Mutating a nanobody against Oligoflexus acylphosphatase

We start with a 115-residue nanobody that sits against helices and a loop of its target, an acylphosphatase from Oligoflexus. Every structure and binding effect here is predicted by computation, not measured.

The target sequence: MGKVAKRYYFKGRVQGVGFRYHTHSIAAAFPVQGFVQNLPDGRVEMHAEGEEEVLAALVEAIQDRFTGYIHSYEVQDVTALQLKGFEIRR

The starting nanobody, numbered sequentially rather than by an antibody scheme: QVQLVESGGGLVQAGGSLRLSCAASGFTFSIYDFAWYRQAPGKEREWVAAILAFGGNKKYADSVKGRFTISRDNAKNTVYLQMNSLKPEDTAVYYCYVALEGEYWGQGTQVTVSA

Structure prediction before any mutation:
Amino acid sequence: MGKVAKRYYFKGRVQGVGFRYHTHSIAAAFPVQGFVQNLPDGRVEMHAEGEEEVLAALVEAIQDRFTGYIHSYEVQDVTALQLKGFEIRR
Amino acid sequence: QVQLVESGGGLVQAGGSLRLSCAASGFTFSIYDFAWYRQAPGKEREWVAAILAFGGNKKYADSVKGRFTISRDNAKNTVYLQMNSLKPEDTAVYYCYVALEGEYWGQGTQVTVSA
Repeated sequence: MGKVAKRYYFKGRVQGVGFRYHTHSIAAAFPVQGFVQNLPDGRVEMHAEGEEEVLAALVEAIQDRFTGYIHSYEVQDVTALQLKGFEIRR
Repeated sequence: QVQLVESGGGLVQAGGSLRLSCAASGFTFSIYDFAWYRQAPGKEREWVAAILAFGGNKKYADSVKGRFTISRDNAKNTVYLQMNSLKPEDTAVYYCYVALEGEYWGQGTQVTVSA
């Protein structure tokens, strides 16, 4: 199963702009599971599980969609939660 | 009613080419991302390629990079998969996929690549 889990933290003008909604829609085109949610500090957190090349493609697609909104992001390797589906968390 | 209809499959010898089409209807085609998946006998369905609506970005599985090209024609509401340098390992039913408020799949088109 070449499946990995990663946690992404997006910084910039990423809250209040439909970021979670569009990220959810983009993720639907890829075989990934996870969630996306706003953090109190103004960042958006995304947990994603899938093959590494698929996760890279997902993140690139998100960056392309939000050109000019994402200033930076951090990524951490994490333990898989074995989630079903990809959801918006509040 | 949302419909995705794949066509263009067939029997081809290794090294050959095929062009698959996915005709979409029942929704506003131009604003949604599409993907191609495939499923070989006895295997799980696997992702092959995706094409994004905004920016037109294309993503490919490593197994098909350099050989397959995904494209879309918004005027014809159609997504294409150009498959070149086909190998027996590419034998599968190919499915078009779009995620709207739910997941929608076509019925599939069979591609068979003989040695």

The binder's framework Trp47 rests on target Phe30, Pro31 and Val54. From CDR2, Ala50 meets target Phe30, Leu52 meets Ala61 and Phe54 meets Arg65, while Asn57 and Lys59 reach the target's acidic Asp64 and Glu60. CDR3 lies against target Ala28. All mutations are in the binder, and each candidate is compared with the parent sequence, the best design so far.

Candidate 1. We begin in CDR1 with p.Ile31Asp, where the isoleucine has no lasting contact with the target. The mutation is predicted to be neutral, and we keep the parent sequence. Aspartate finds no partner either, which probably explains the tolerance, although binder Asn57 stops packing against target Asp64.

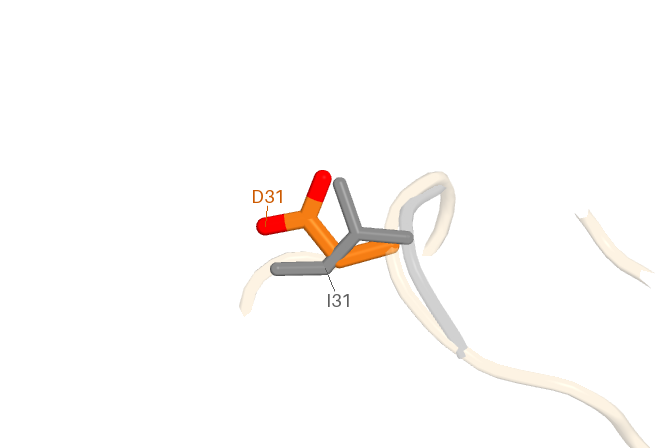
The site of p.Ile31Asp, with the old side chain in gray overlaid on the new pose and the new one in orange; target residues, blue in these close-ups, are too distant to appear. Throughout, dashed lines are the polar contacts of just the one model drawn; the text goes by what most predictions agree on, which may be fewer bonds.

Candidate 2. In CDR3, p.Tyr97Ile replaces a tyrosine that hydrogen-bonds to the backbone of target Ala28. Computed binding goes down. The complex cannot be modelled reliably, but a short, branched side chain may be a poor substitute for the ring's reach.

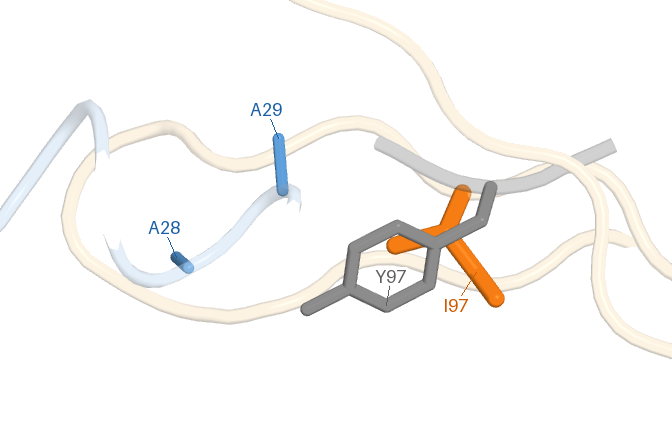
Binder p.Tyr97Ile beside target Ala28 and Ala29.

Candidate 3. Back in CDR1, p.Asp33Met changes a residue that only grazes target Ile26 and Ala29. This candidate is inferior by the score. Its placement is uncertain; perhaps methionine is too long for a position so near the helix.

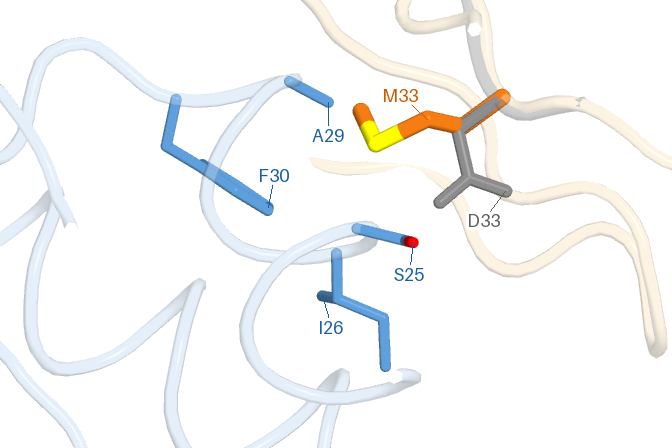
Binder p.Asp33Met, overlaid on the parent's pose, with target Ser25, Ile26, Ala29 and Phe30.

Candidate 4. At that same lightly touching aspartate, p.Asp33Arg reverses the charge. Predicted binding is much weaker. We have no dependable model, but a long cation would plausibly struggle to fit against this uncharged patch.

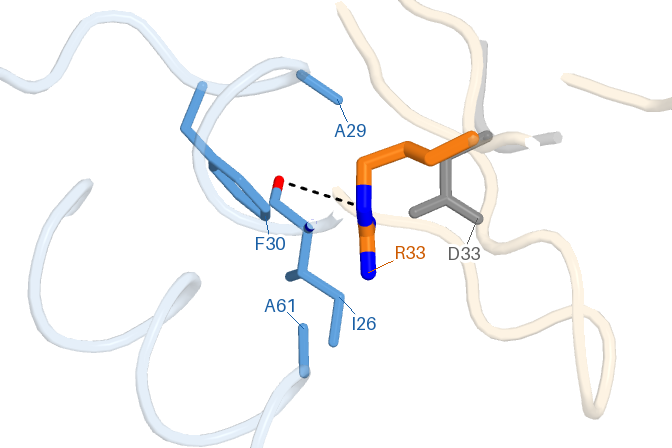
Binder p.Asp33Arg with target Ile26, Ala29, Phe30 and Ala61.

Candidate 5. In CDR2, Asn57 packs against target Asp64 and hydrogen-bonds to it, and p.Asn57Ser shortens that side chain. The change is predicted to be beneficial, so this becomes the parent sequence. Serine keeps the hydrogen bond, and its small hydroxyl may serve the carboxylate with less crowding.

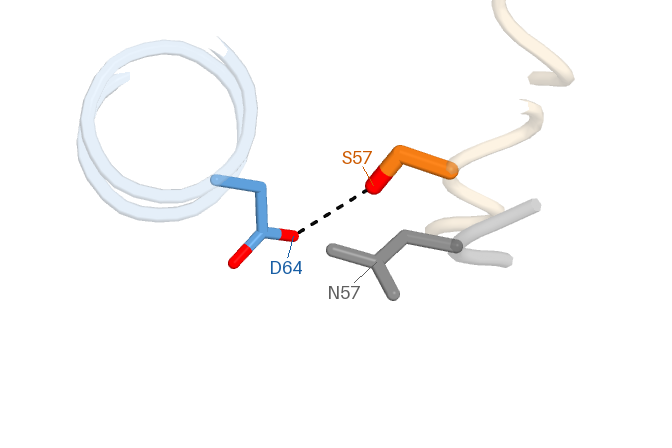
Binder p.Asn57Ser next to target Asp64.

Candidate 6. Next, p.Asp33Asn removes the charge from an aspartate now brushing target Ser25, Ile26 and Ala29. Computed binding goes up, and we carry Asn33 forward alongside Ser57. Asparagine hydrogen-bonds to both the side chain and the backbone of target Ser25. The likely advantage is that an amide, at nearly the same size, can donate hydrogen bonds where a carboxylate only accepts them.

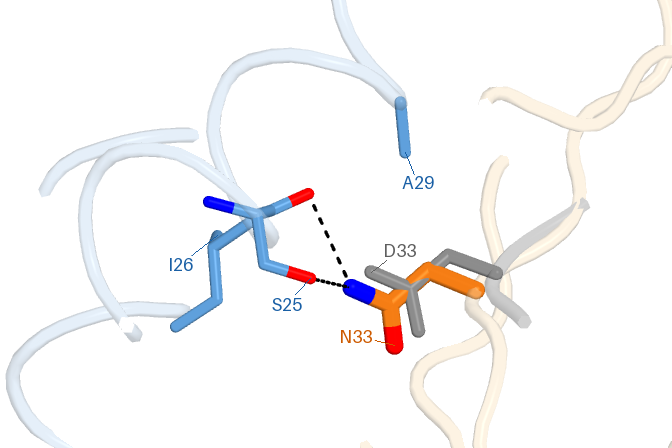
Binder p.Asp33Asn with target Ser25, Ile26 and Ala29.

Candidate 7. Here p.Asn33Phe comes with p.Leu52His. The asparagine bonds to target Ser25, and the leucine lies against target Ile26 and Ala61. The pair is predicted to be strongly deleterious. No convincing arrangement emerges; either ring could crowd the interface, and we cannot separate their effects.

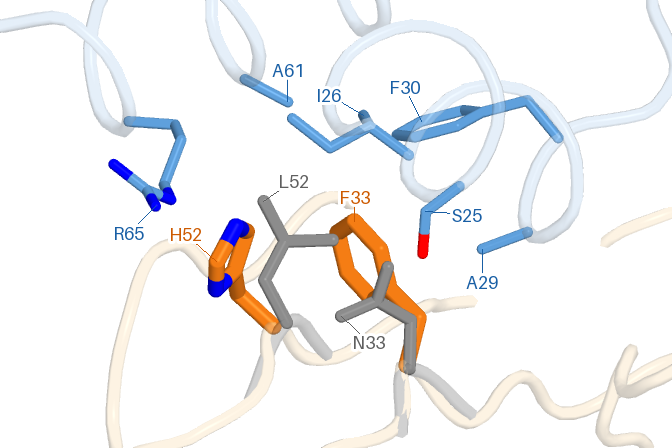
Binder p.Asn33Phe and p.Leu52His, overlaid on the parent's pose, with target residues including Ser25, Ile26 and Ala61.

Candidate 8. Now we combine p.Phe54Leu, at a ring skimming target Arg65, with p.Tyr97Phe, which removes the hydroxyl from the tyrosine bonded to target Ala28. Predicted binding is weaker. Leu54 packs against Arg65, while Phe97 makes only glancing contact with target Ala28 and Ala29. The lost hydrogen bond is a suspect, but neither mutation is tested alone.

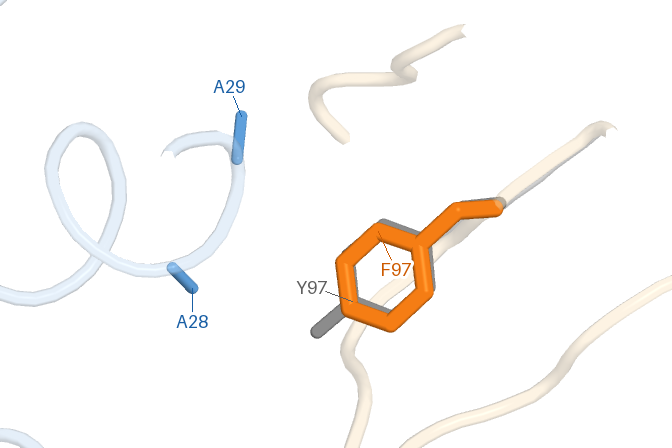
Binder p.Tyr97Phe near target Ala28 and Ala29.

Candidate 9. With p.Phe54Glu, an acid replaces the ring at the edge of target Arg65. By the score, this is level with the parent sequence, which we retain. Glutamate packs against the arginine and forms a salt bridge. That attraction may only repay the cost of drawing both charges out of water.

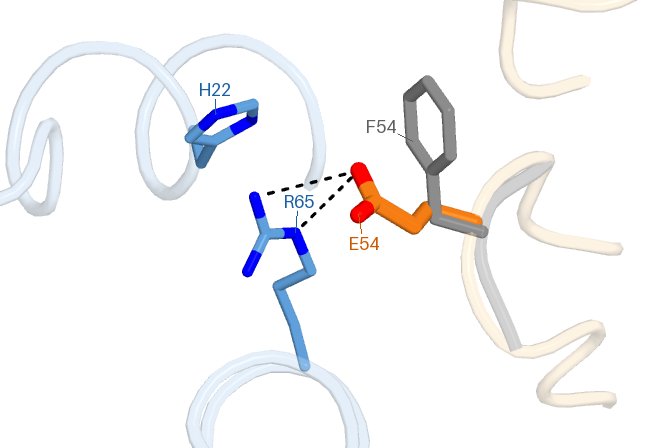
Binder p.Phe54Glu with target His22 and Arg65.

Candidate 10. Consider p.Lys59Arg in CDR2. The lysine runs along target Phe30, Ala57, Glu60 and Ala61, with salt bridges to Glu60 and Asp64. Computed binding falls sharply. Arginine keeps both bridges and loses only the Ala61 contact, so the contacts hardly explain a drop this large.

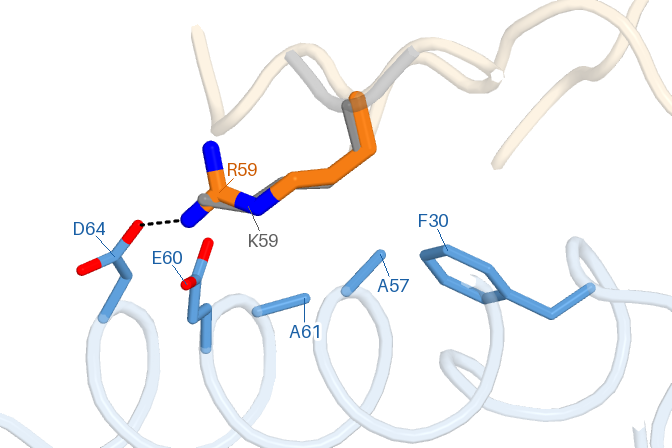
Binder p.Lys59Arg among target Phe30, Ala57, Glu60, Ala61 and Asp64.

Candidate 11. With p.Ser57Lys, we put a positive charge where serine touches and hydrogen-bonds to target Asp64. The result is far inferior by the score. The binder's position is unresolved, but the site may be too tight for lysine, however suitable its charge.

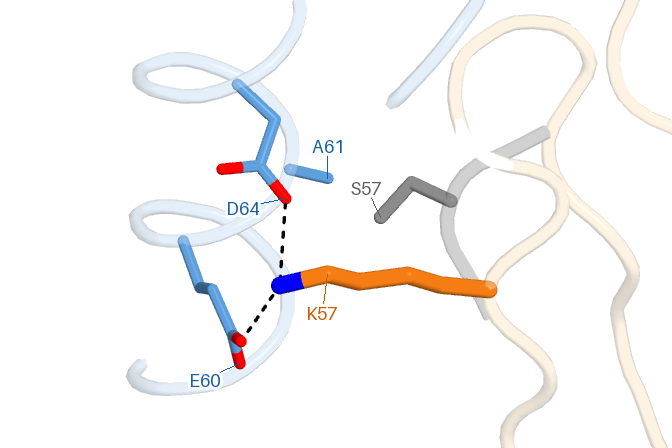
Binder p.Ser57Lys with target Glu60, Ala61 and Asp64.

Candidate 12. This one pairs p.Ala35Thr, at an alanine just reaching target Ala29, with p.Leu52Pro, at the leucine on target Ile26 and Ala61. Predicted binding is far weaker. Without a trustworthy model, we can only suggest that proline distorts CDR2, that threonine adds unwelcome bulk, or both.

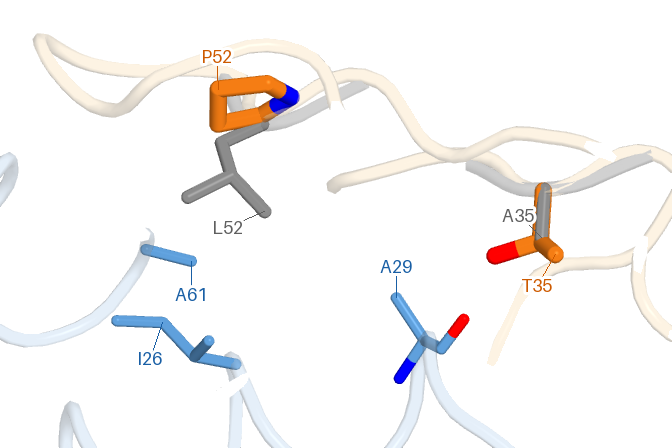
Binder p.Ala35Thr and p.Leu52Pro, overlaid on the parent's pose, with target Ile26, Ala29 and Ala61.

Candidate 13. The mutation p.Asn33Lys exchanges the amide bonded to target Ser25 for a long amine. It is predicted to be highly deleterious. The binder finds no clear placement, and together with methionine and arginine, this suggests that position 33 has little room for length.

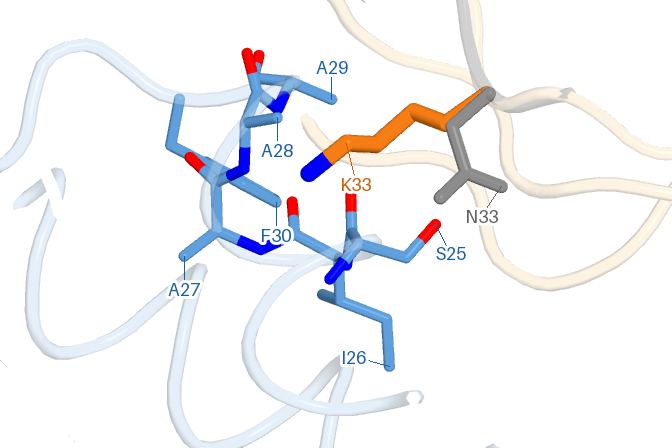
Binder p.Asn33Lys, overlaid on the parent's pose, along target Ser25 through Phe30.

Candidate 14. With p.Ser57Leu, a hydrophobic side chain replaces the hydroxyl partner of target Asp64. Computed binding goes down steeply. The geometry is uncertain, but leucine cannot hydrogen-bond through its side chain and, like lysine, is probably too large here.

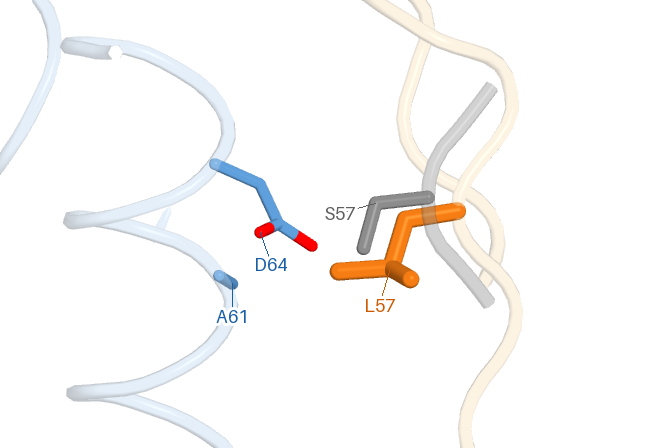
Binder p.Ser57Leu beside target Ala61 and Asp64.

Candidate 15. We take p.Leu52Asn with p.Lys59Pro, replacing the leucine on target Ile26 and Ala61 and the lysine bridging target Glu60 and Asp64. The combination is inferior by the score. The binder shifts: Asn52 hydrogen-bonds to target Glu60 and the Ala57 backbone, and Pro59 rests on target Phe30 and Ala57. Despite further new contacts, the salt bridges are gone, as are the hydrogen bonds from binder Asn33 to Ser25 and from Ser57 to Asp64. The new arrangement apparently does not repay those losses.

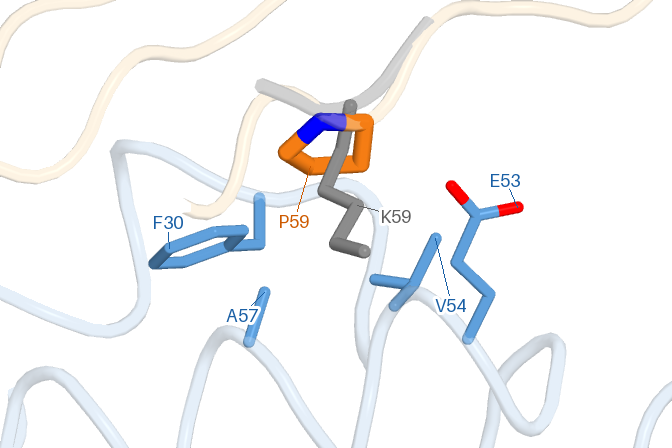
Binder p.Lys59Pro, with the parent overlaid on the new pose, near target Phe30, Glu53, Val54 and Ala57.

Candidate 16. In CDR1, p.Phe34Leu alters a residue in marginal contact with target Ala29. Predicted binding is essentially unchanged, and the parent sequence stays. Leucine makes no persistent target contact. Binder Tyr97 also loses its hydrogen bond to target Ala28, which suggests that this bond alone is not decisive.

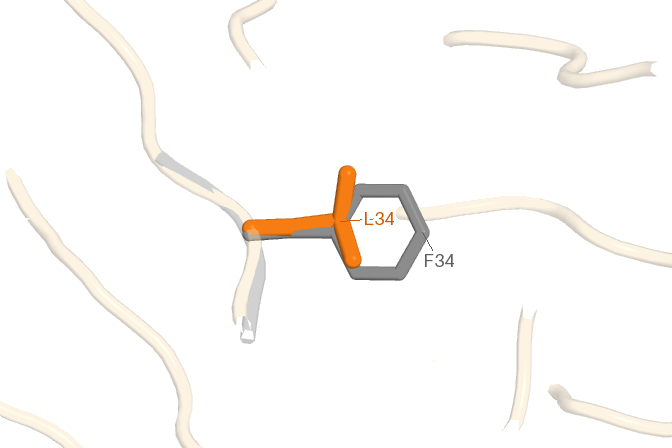
The site of p.Phe34Leu, with no target residue near enough to appear.

Candidate 17. Here p.Leu52Tyr enlarges the residue on target Ile26 and Ala61, and p.Ala99Leu enlarges the CDR3 residue on target Ala28. Together they are predicted to be severely deleterious. No reliable complex results; extra bulk at either position could hold the surfaces apart.

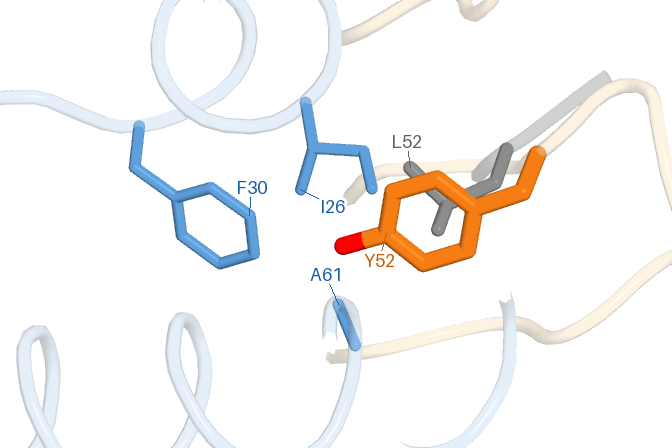
Binder p.Leu52Tyr with target Ile26, Phe30 and Ala61.

Candidate 18. Now p.Leu52Met changes that same leucine on target Ile26 and Ala61, while p.Ala53Asn changes a neighbor with no regular target contact. This candidate is far superior by the score and becomes the parent sequence. Methionine keeps the leucine's contacts and adds target Phe30, and binder Phe54 now packs on target Ile26 and Asp64. Asn53 stays clear of the target. A flexible, unbranched side chain may fill this hydrophobic patch better, but Asn53 could also shape the loop, so the credit belongs to the pair.

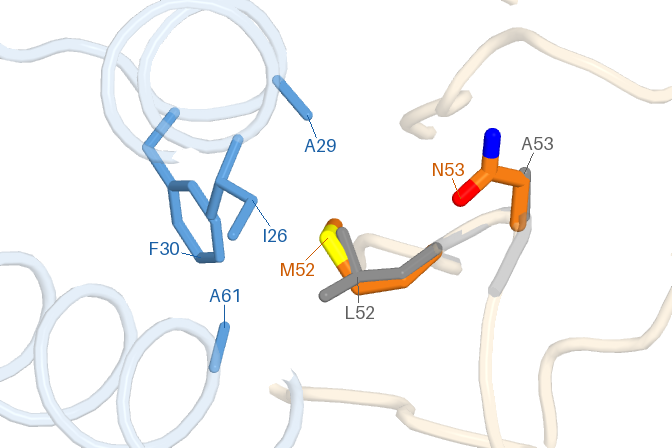
Binder p.Leu52Met and p.Ala53Asn with target Ile26, Ala29, Phe30 and Ala61.

Candidate 19. We combine p.Lys59Arg, at the lysine bridging target Glu60 and Asp64, with p.Tyr97Leu, at a tyrosine now only brushing target Ala28 and Ala29. Computed binding drops a long way, and the parent sequence stands. Arginine again keeps the bridges but misses target Ala61, Leu97 touches as lightly as tyrosine did, and binder Phe54 lifts off target Ile26, Asp64 and Arg65. Arginine's earlier showing makes it the likelier cause, though leucine may contribute.

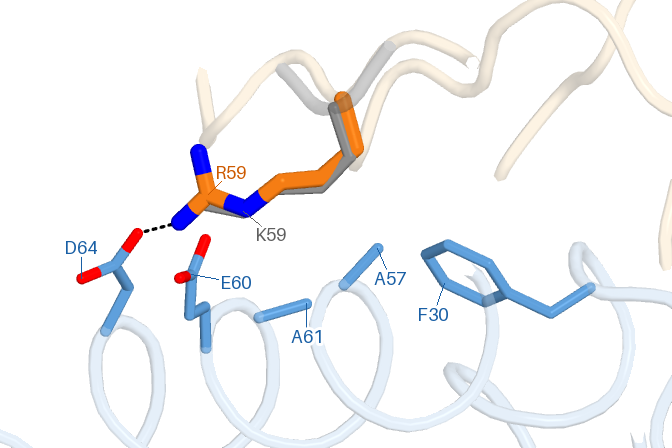
Binder p.Lys59Arg with target Phe30, Ala57, Glu60, Ala61 and Asp64.

The best design overall is candidate 18, carrying p.Asp33Asn, p.Leu52Met, p.Ala53Asn and p.Asn57Ser. Its predicted binding is much stronger than at the start, and its interface is modelled with confidence.

The final sequence: QVQLVESGGGLVQAGGSLRLSCAASGFTFSIYNFAWYRQAPGKEREWVAAIMNFGGSKKYADSVKGRFTISRDNAKNTVYLQMNSLKPEDTAVYYCYVALEGEYWGQGTQVTVSA

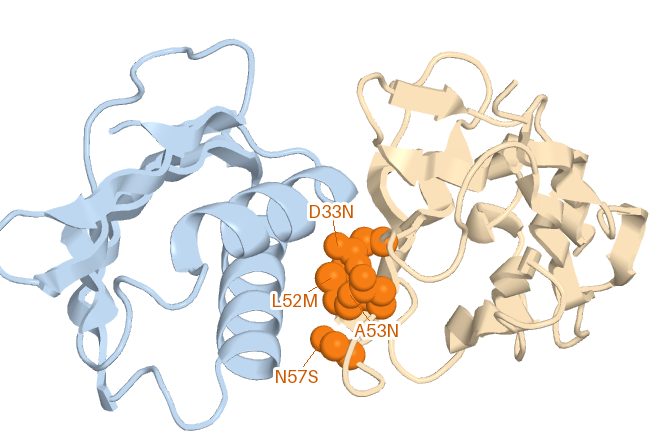
The whole final complex, with the target in pale blue, the binder in pale orange and the mutated side chains as orange spheres.

So what does this target want? The predictions favor hydrophobic cover over target Ile26, Phe30, Pro31, Val54 and Ala61. The binder supplies it with Tyr37, Trp47 and Ala50, none of them varied here, and with flexible Met52, introduced together with Asn53. Around that patch they favor compact polar residues: Asn33 for the backbone of target Ser25, and Ser57 for target Asp64. At binder position 59 they favor lysine, which lies along the surface and bridges target Glu60 and Asp64. Tyr97 and the small Ala99 are best retained near target Ala28, although the evidence for alanine comes only from a paired mutation.

The predictions argue against long side chains at binder positions 33 and 57 and against arginine at 59. Rings, proline and asparagine at 52 also fare poorly, though always alongside another mutation. Positions 31, 34 and 54 each tolerate a substitution without gain, and even a new salt bridge leaves predicted binding where it was. On this surface, the predictions reward fit more than added charge or bulk.